# Reading a nanobody interface through its substitutions

The starting nanobody meets its target, a DUF2507 domain-containing protein from Sporosarcina, mainly through CDR1, which lies along a loop flanked by helices. Every structure and binding outcome here comes from computation, not experiment.

Target: MAHDSTTEPTRFGYELLRDHVIPGILGKHEEDILYWAGKDIARKFPLYSIDEIPEFFKEAGWGKLVISSTGKEETDYLLTERIISPATRESVRLESGFLAQQYQIANGCLTECYGSRNEETGEMILQVRWDETYEIDN

Starting nanobody: QVQLAESGGGLVQPGGSLRLSCSASGGVSGINIMGWYRQAPGKQRELVASIGMGADRDTNYADSVKGRFTISRDNVEKRVYLEMNNLKPEDTAVYYCNAVKFSKDYWGQGTQVTVSS

The two are predicted to dock like this:
Amino acid sequence: MAHDSTTEPTRFGYELLRDHVIPGILGKHEEDILYWAGKDIARKFPLYSIDEIPEFFKEAGWGKLVISSTGKEETDYLLTERIISPATRESVRLESGFLAQQYQIANGCLTECYGSRNEETGEMILQVRWDETYEIDN
Amino acid sequence: QVQLAESGGGLVQPGGSLRLSCSASGGVSGINIMGWYRQAPGKQRELVASIGMGADRDTNYADSVKGRFTISRDNVEKRVYLEMNNLKPEDTAVYYCNAVKFSKDYWGQGTQVTVSS
Repeated sequence: MAHDSTTEPTRFGYELLRDHVIPGILGKHEEDILYWAGKDIARKFPLYSIDEIPEFFKEAGWGKLVISSTGKEETDYLLTERIISPATRESVRLESGFLAQQYQIANGCLTECYGSRNEETGEMILQVRWDETYEIDN
Repeated sequence: QVQLAESGGGLVQPGGSLRLSCSASGGVSGINIMGWYRQAPGKQRELVASIGMGADRDTNYADSVKGRFTISRDNVEKRVYLEMNNLKPEDTAVYYCNAVKFSKDYWGQGTQVTVSS
């Protein structure tokens, strides 16, 4: 990164770190470690409201996040416009950990998030689920 | 948009103490670092101290102020403080509160600190 430059980081630099360096270091533990890392990021960058999560996704280059459905103990998101190349993994464990932790902080309940792809549309879905009977005293 | 307000500056004799305060408002969610910079006439703005706003509260100090200045925060009131002890004439500057949100810097208007006999 140039010291006094106004140049933006490159897409290649992002892909090098995210898609090559990180997976190469983490190996078979990548999915679990990234999930934990996403939770750690959420603790470092606290948001006051879950409504602010889409802006964080945009600023982090994670894509466009839009609510697709809500329920008593669940919220589903569509994730589009991701910065990925054809060789990039489709994993969303980092993003899922961040979502889970932000919801757990906001709701005070044990929360998890799962990623899957809609086979008909190809869209990535992030499914946030919490358990109102399992309170977390944070 | 993030807004920062400083207070606590003033005139003090060498060896004296001052406590600066900074409050943040207006879109403060996502601020991960706050701190203090200073700028003396004819010089570049320089870091004095910074503190993490997340769980870890990591602090960083310029070498010239280590042991004399202490940064702290109050998350309930969204404030940061700079306790300045054993002040020296070379500490004379305008002190600016800084916040970092999404890797962008935000600045207060500054508060004057003058150390002279």

Numbering is sequential along each chain, with no antibody scheme. Binder residues V28, S29, G30 and N32 address the target's loop from F45 to Y48, and framework K78 also leans on Y48. In CDR3, F102 rests against the target's helical E55, F56 and E59. All substitutions are in the binder, each variant built on the best design so far, the incumbent.

## 1. S29I+N32K

Problem: S29 packs against the target's L47 and Y48 and hydrogen-bonds to E52 and the Y48 backbone, while N32 touches F45. What do isoleucine and lysine do here?

Solution: The pair is predicted to weaken binding, and no reliable pose emerges. Isoleucine lacks serine's hydroxyl and lysine brings charge beside an aromatic ring, so either could be responsible.

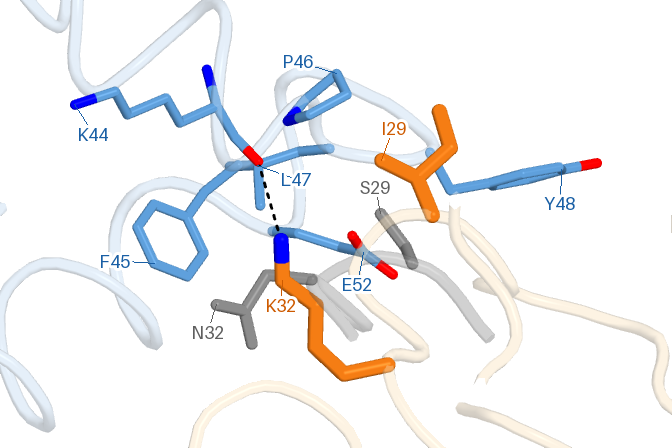
S29I+N32K near target F45, L47, Y48 and E52, with old side chains gray, new ones orange and target residues blue. Here and below, any dashes link polar atoms that lie close in one sampled model; the text follows the consensus of the predictions, so the two can differ.

## 2. G30D+N32T

Problem: G30 makes a backbone hydrogen bond to target P46, and N32 lies against F45. How do aspartate and threonine compare?

Solution: This variant is inferior by the score, its placement uncertain. Aspartate may sit poorly beside a largely nonpolar loop, though its effect cannot be separated from threonine's.

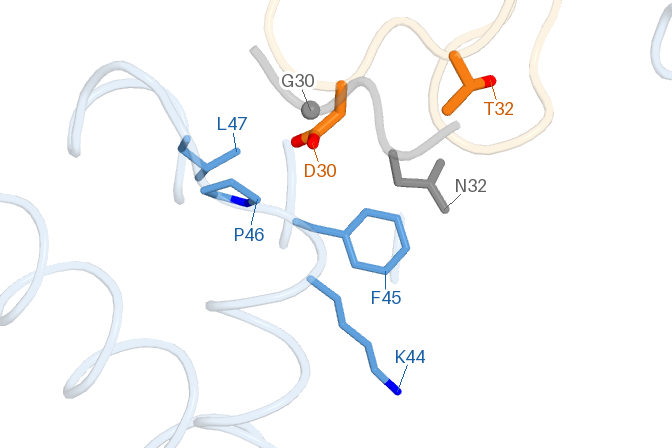
G30D+N32T beside target F45, P46 and L47.

## 3. G30Y

Problem: G30 holds target P46 through its backbone alone. What happens when it carries a tyrosine ring?

Solution: G30Y is predicted to strengthen binding and becomes the incumbent. The backbone bond survives, and the ring packs against target F45, L47, E52 and F56. It probably covers a hydrophobic patch that glycine leaves bare.

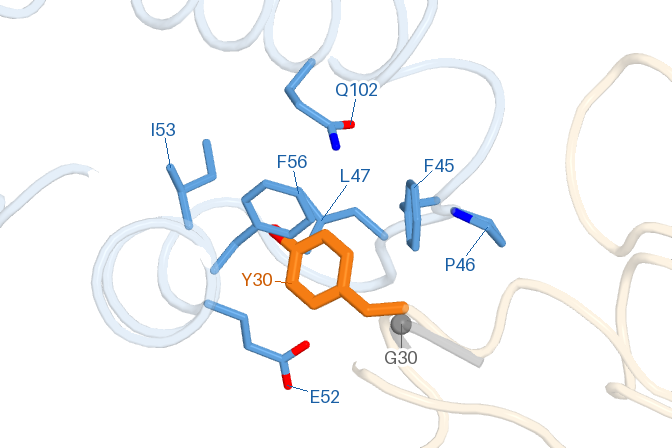
G30Y among target F45, P46, L47, E52 and F56.

## 4. S29F+Y30F

Problem: S29 hydrogen-bonds to target Y48 and E52, and Y30 lies among F45, L47 and F56. What if both become phenylalanine?

Solution: By the model, the variant is far less likely to bind, and it finds no dependable pose. Both positions lose a hydroxyl, but only serine's was making identified hydrogen bonds, which points tentatively to S29F.

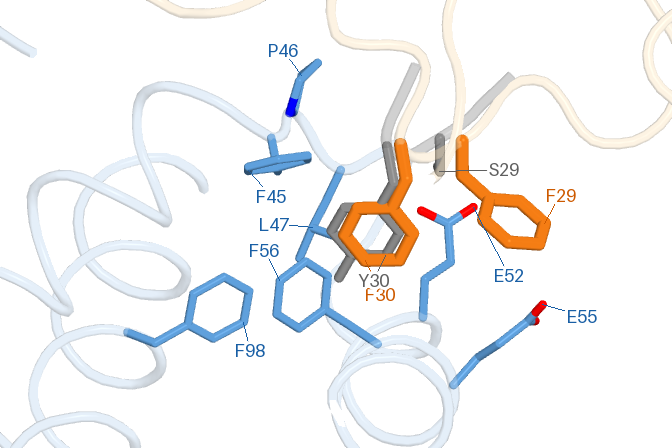
S29F+Y30F with target F45, L47, E52 and F56.

## 5. S29I+Y30M

Problem: With S29 bonded to the target's loop and Y30 against F45 and F56, how do two nonaromatic hydrophobic residues fare?

Solution: They are predicted to be strongly deleterious, leaving the pose unresolved. Serine's hydrogen bonds and the flat ring go together, and either loss might matter.

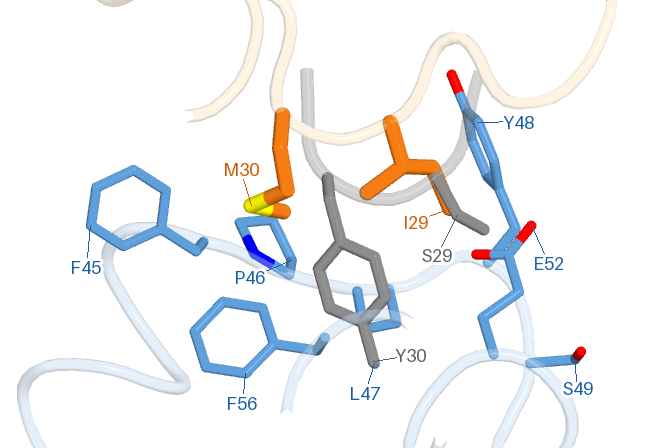
S29I+Y30M near target L47, Y48, E52 and F56.

## 6. V28D+N32F

Problem: V28 packs against target Y48, and N32 against F45. What follows from a charge at the first and a ring at the second?

Solution: Predicted binding weakens sharply, with no trustworthy pose. Aspartate may spoil a nonpolar contact, or phenylalanine may be too bulky for position 32.

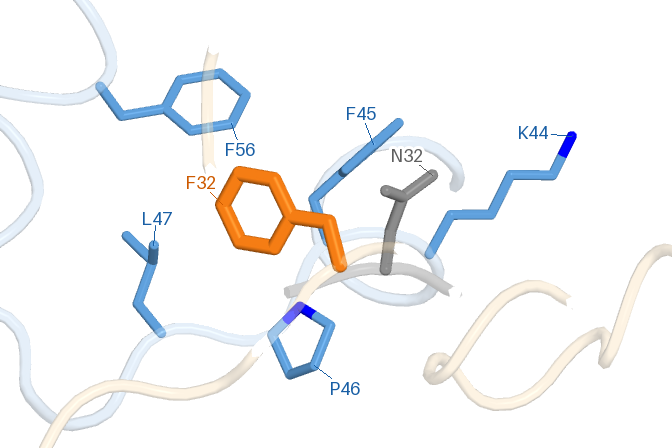
N32F beside target K44, F45 and P46.

## 7. S29H+D56S

Problem: S29 hydrogen-bonds to target Y48 and E52, while D56 in CDR2 sits near the target's like-charged D40. What is the net effect of replacing both?

Solution: The variant is far inferior by the score and cannot be placed with confidence. Any relief of charge repulsion is perhaps outweighed by histidine's failure to reproduce serine's compact bonding geometry.

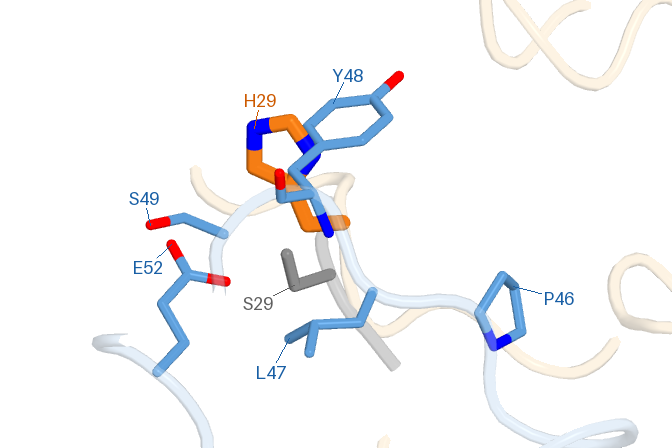
S29H laid onto the earlier design's pose, with target L47, Y48, S49 and E52.

## 8. S29W

Problem: S29 touches target L47 and bonds to Y48 and E52. How does tryptophan alone perform there?

Solution: S29W is predicted to weaken binding greatly, and no convincing pose remains. This isolates position 29, suggesting that its small size, its hydroxyl or both are needed, as the other serine replacements also imply.

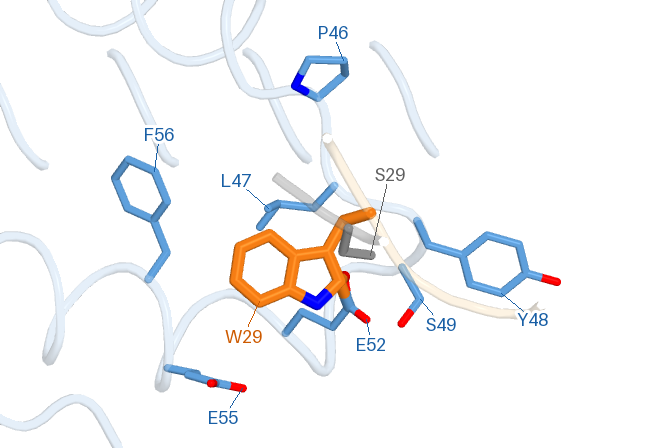
S29W near target L47, Y48, S49 and E52.

## 9. G54V

Problem: G54 in CDR2 only grazes target R43, K44 and P46. What does valine change?

Solution: The model makes binding much less likely and offers no settled pose. Such faint contacts do not explain this. Valine may crowd the target or disturb a backbone shape that depends on glycine.

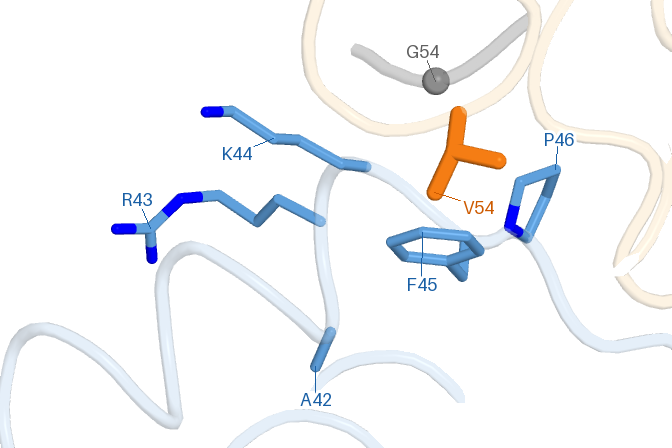
G54V laid onto the earlier design's pose, with target R43, K44 and P46.

## 10. G27K+Y30F

Problem: G27 has no consistent target contact, and Y30 packs against F45, L47, E52 and F56. What comes of adding a lysine and removing the ring's hydroxyl?

Solution: The pair is predicted to be highly beneficial and becomes the incumbent. F30 keeps tyrosine's contacts and adds packing against target P46, I53 and F98. Binder S29 gains hydrogen bonds to the target's S49 backbone and, through its own backbone, to E52. K27 just brushes the acidic E52 and E55.

Phenylalanine plausibly settles deeper into the patch while lysine complements nearby charge, but neither is tested alone. The result also supports S29F as the liability in variant 4.

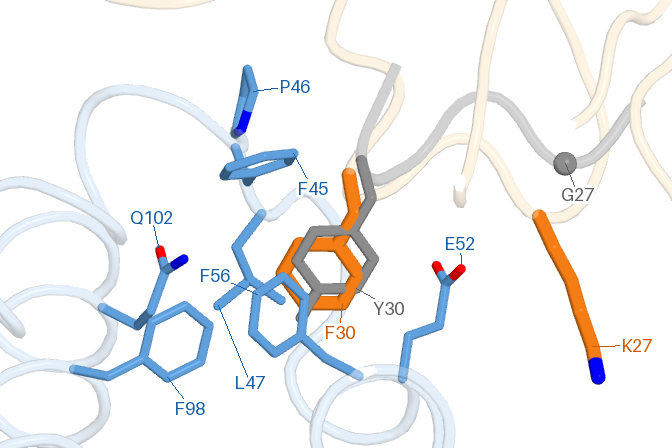
G27K+Y30F with target F45, L47, E52, F56 and F98.

## 11. S29E+F30E

Problem: S29 now bonds to target Y48, S49 and E52, and F30 occupies the hydrophobic patch. How are two glutamates received?

Solution: A steep loss of binding is predicted, without a credible pose. Both would put negative charge near target E52 while giving up the hydroxyl and the ring.

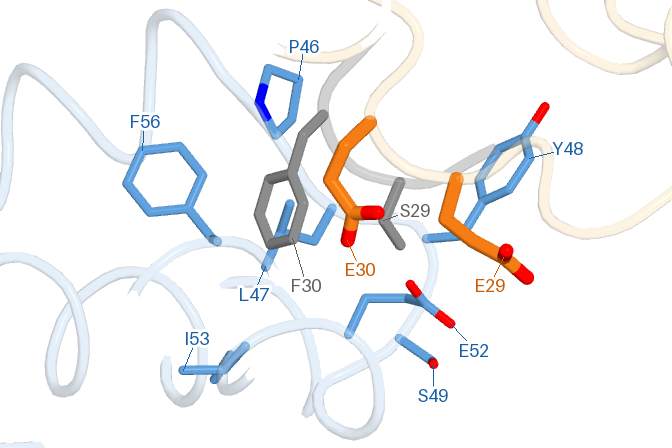
S29E+F30E near target L47, Y48, E52 and F56.

## 12. F102K

Problem: F102 rests on target F56 and its acidic neighbours E55 and E59. Which suits this site, a ring or a positive charge?

Solution: Lysine is far inferior by the score, and the pose becomes doubtful. Packing against F56 and the glutamates' carbon chains apparently matters more than a possible salt bridge.

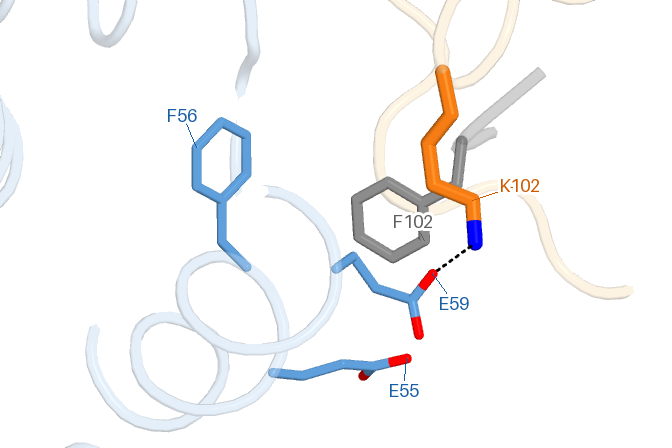
F102K with target E55, F56 and E59.

## 13. S29F+F30R

Problem: S29 hydrogen-bonds to target E52, and F30 packs against it and the surrounding hydrophobic residues. What do phenylalanine and arginine make of this?

Solution: The combination is predicted to be severely deleterious, with no clear placement. Arginine could in principle pair with E52, but it brings charge into a greasy site, and serine's bonds are lost too.

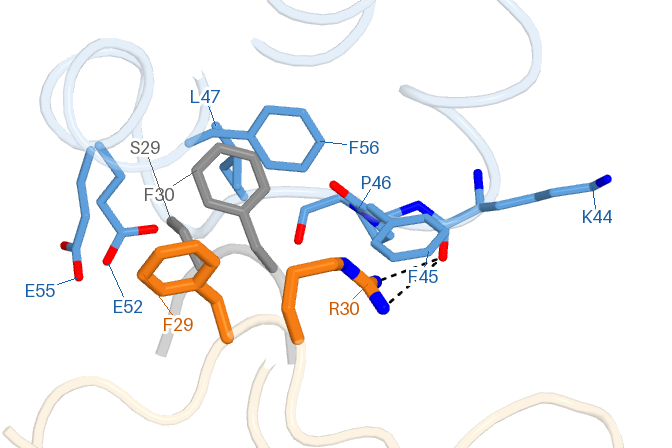
S29F+F30R among target F45, L47, E52 and F56.

## 14. F30Y+F102R

Problem: F30 and F102 both contact target F56, the latter between E55 and E59. How do tyrosine and arginine serve in their places?

Solution: Binding is far less likely by the model, which yields no firm pose. Tyrosine is accommodated in variant 3, so arginine is the likelier cause, echoing F102K, though undoing Y30F may contribute.

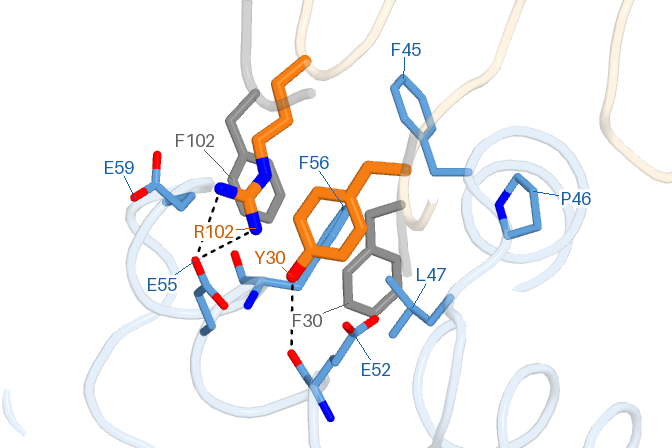
F30Y+F102R with target F45, E55, F56 and E59.

## 15. N32L+G52T

Problem: N32 packs against target F45, while the binder's G52 in CDR2 makes no lasting target contact. What do leucine and threonine bring?

Solution: This variant is superior by the score and becomes the incumbent. L32 still contacts F45, T52 has no steady target partner, and framework N75 gains a backbone hydrogen bond to target Y48. Leucine may match the aromatic surface better, or threonine may steady CDR2; the contacts do not decide it.

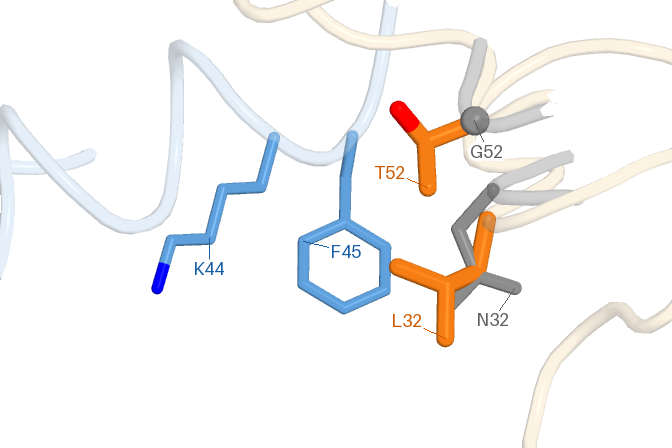
N32L+G52T beside target K44 and F45.

## What this target asks of a binder

The best design carries G27K+G30F+N32L+G52T. It has a confidently modelled interface and is predicted to bind far better than the start.

Final nanobody: QVQLAESGGGLVQPGGSLRLSCSASGKVSFILIMGWYRQAPGKQRELVASITMGADRDTNYADSVKGRFTISRDNVEKRVYLEMNNLKPEDTAVYYCNAVKFSKDYWGQGTQVTVSS

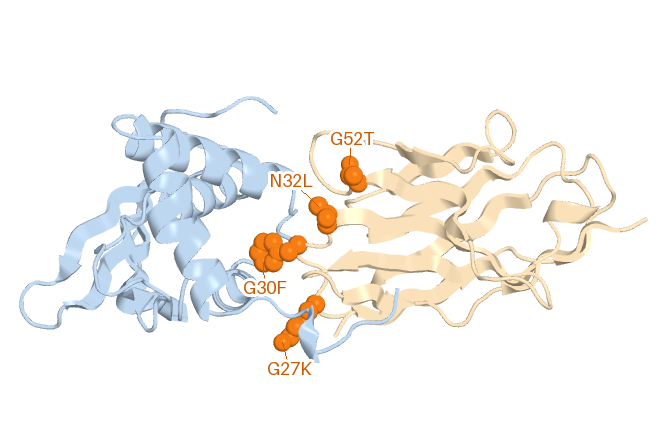
The final complex, with the target pale blue, the binder pale orange and side chains that differ from the start as orange spheres.

The predictions favor serine at binder position 29, hydrogen-bonding to target Y48, S49 and E52, and an aromatic ring at 30, covering the patch formed by F45, L47, I53, F56 and F98. They favor a second ring at 102, against target F56. Phenylalanine at 30 and leucine at 32, beside target F45, belong to the best design, although each arrives with another substitution.

Around this core, binder V28, N75 and K78 hold target Y48, while M53 packs against P46 and A55 bonds backbone to backbone with R43. Positive charge has a place at binder K101, which forms salt bridges with target E52 and E55.

The predictions argue against larger residues at 29, charged residues in place of either ring, and valine in place of the binder's G54.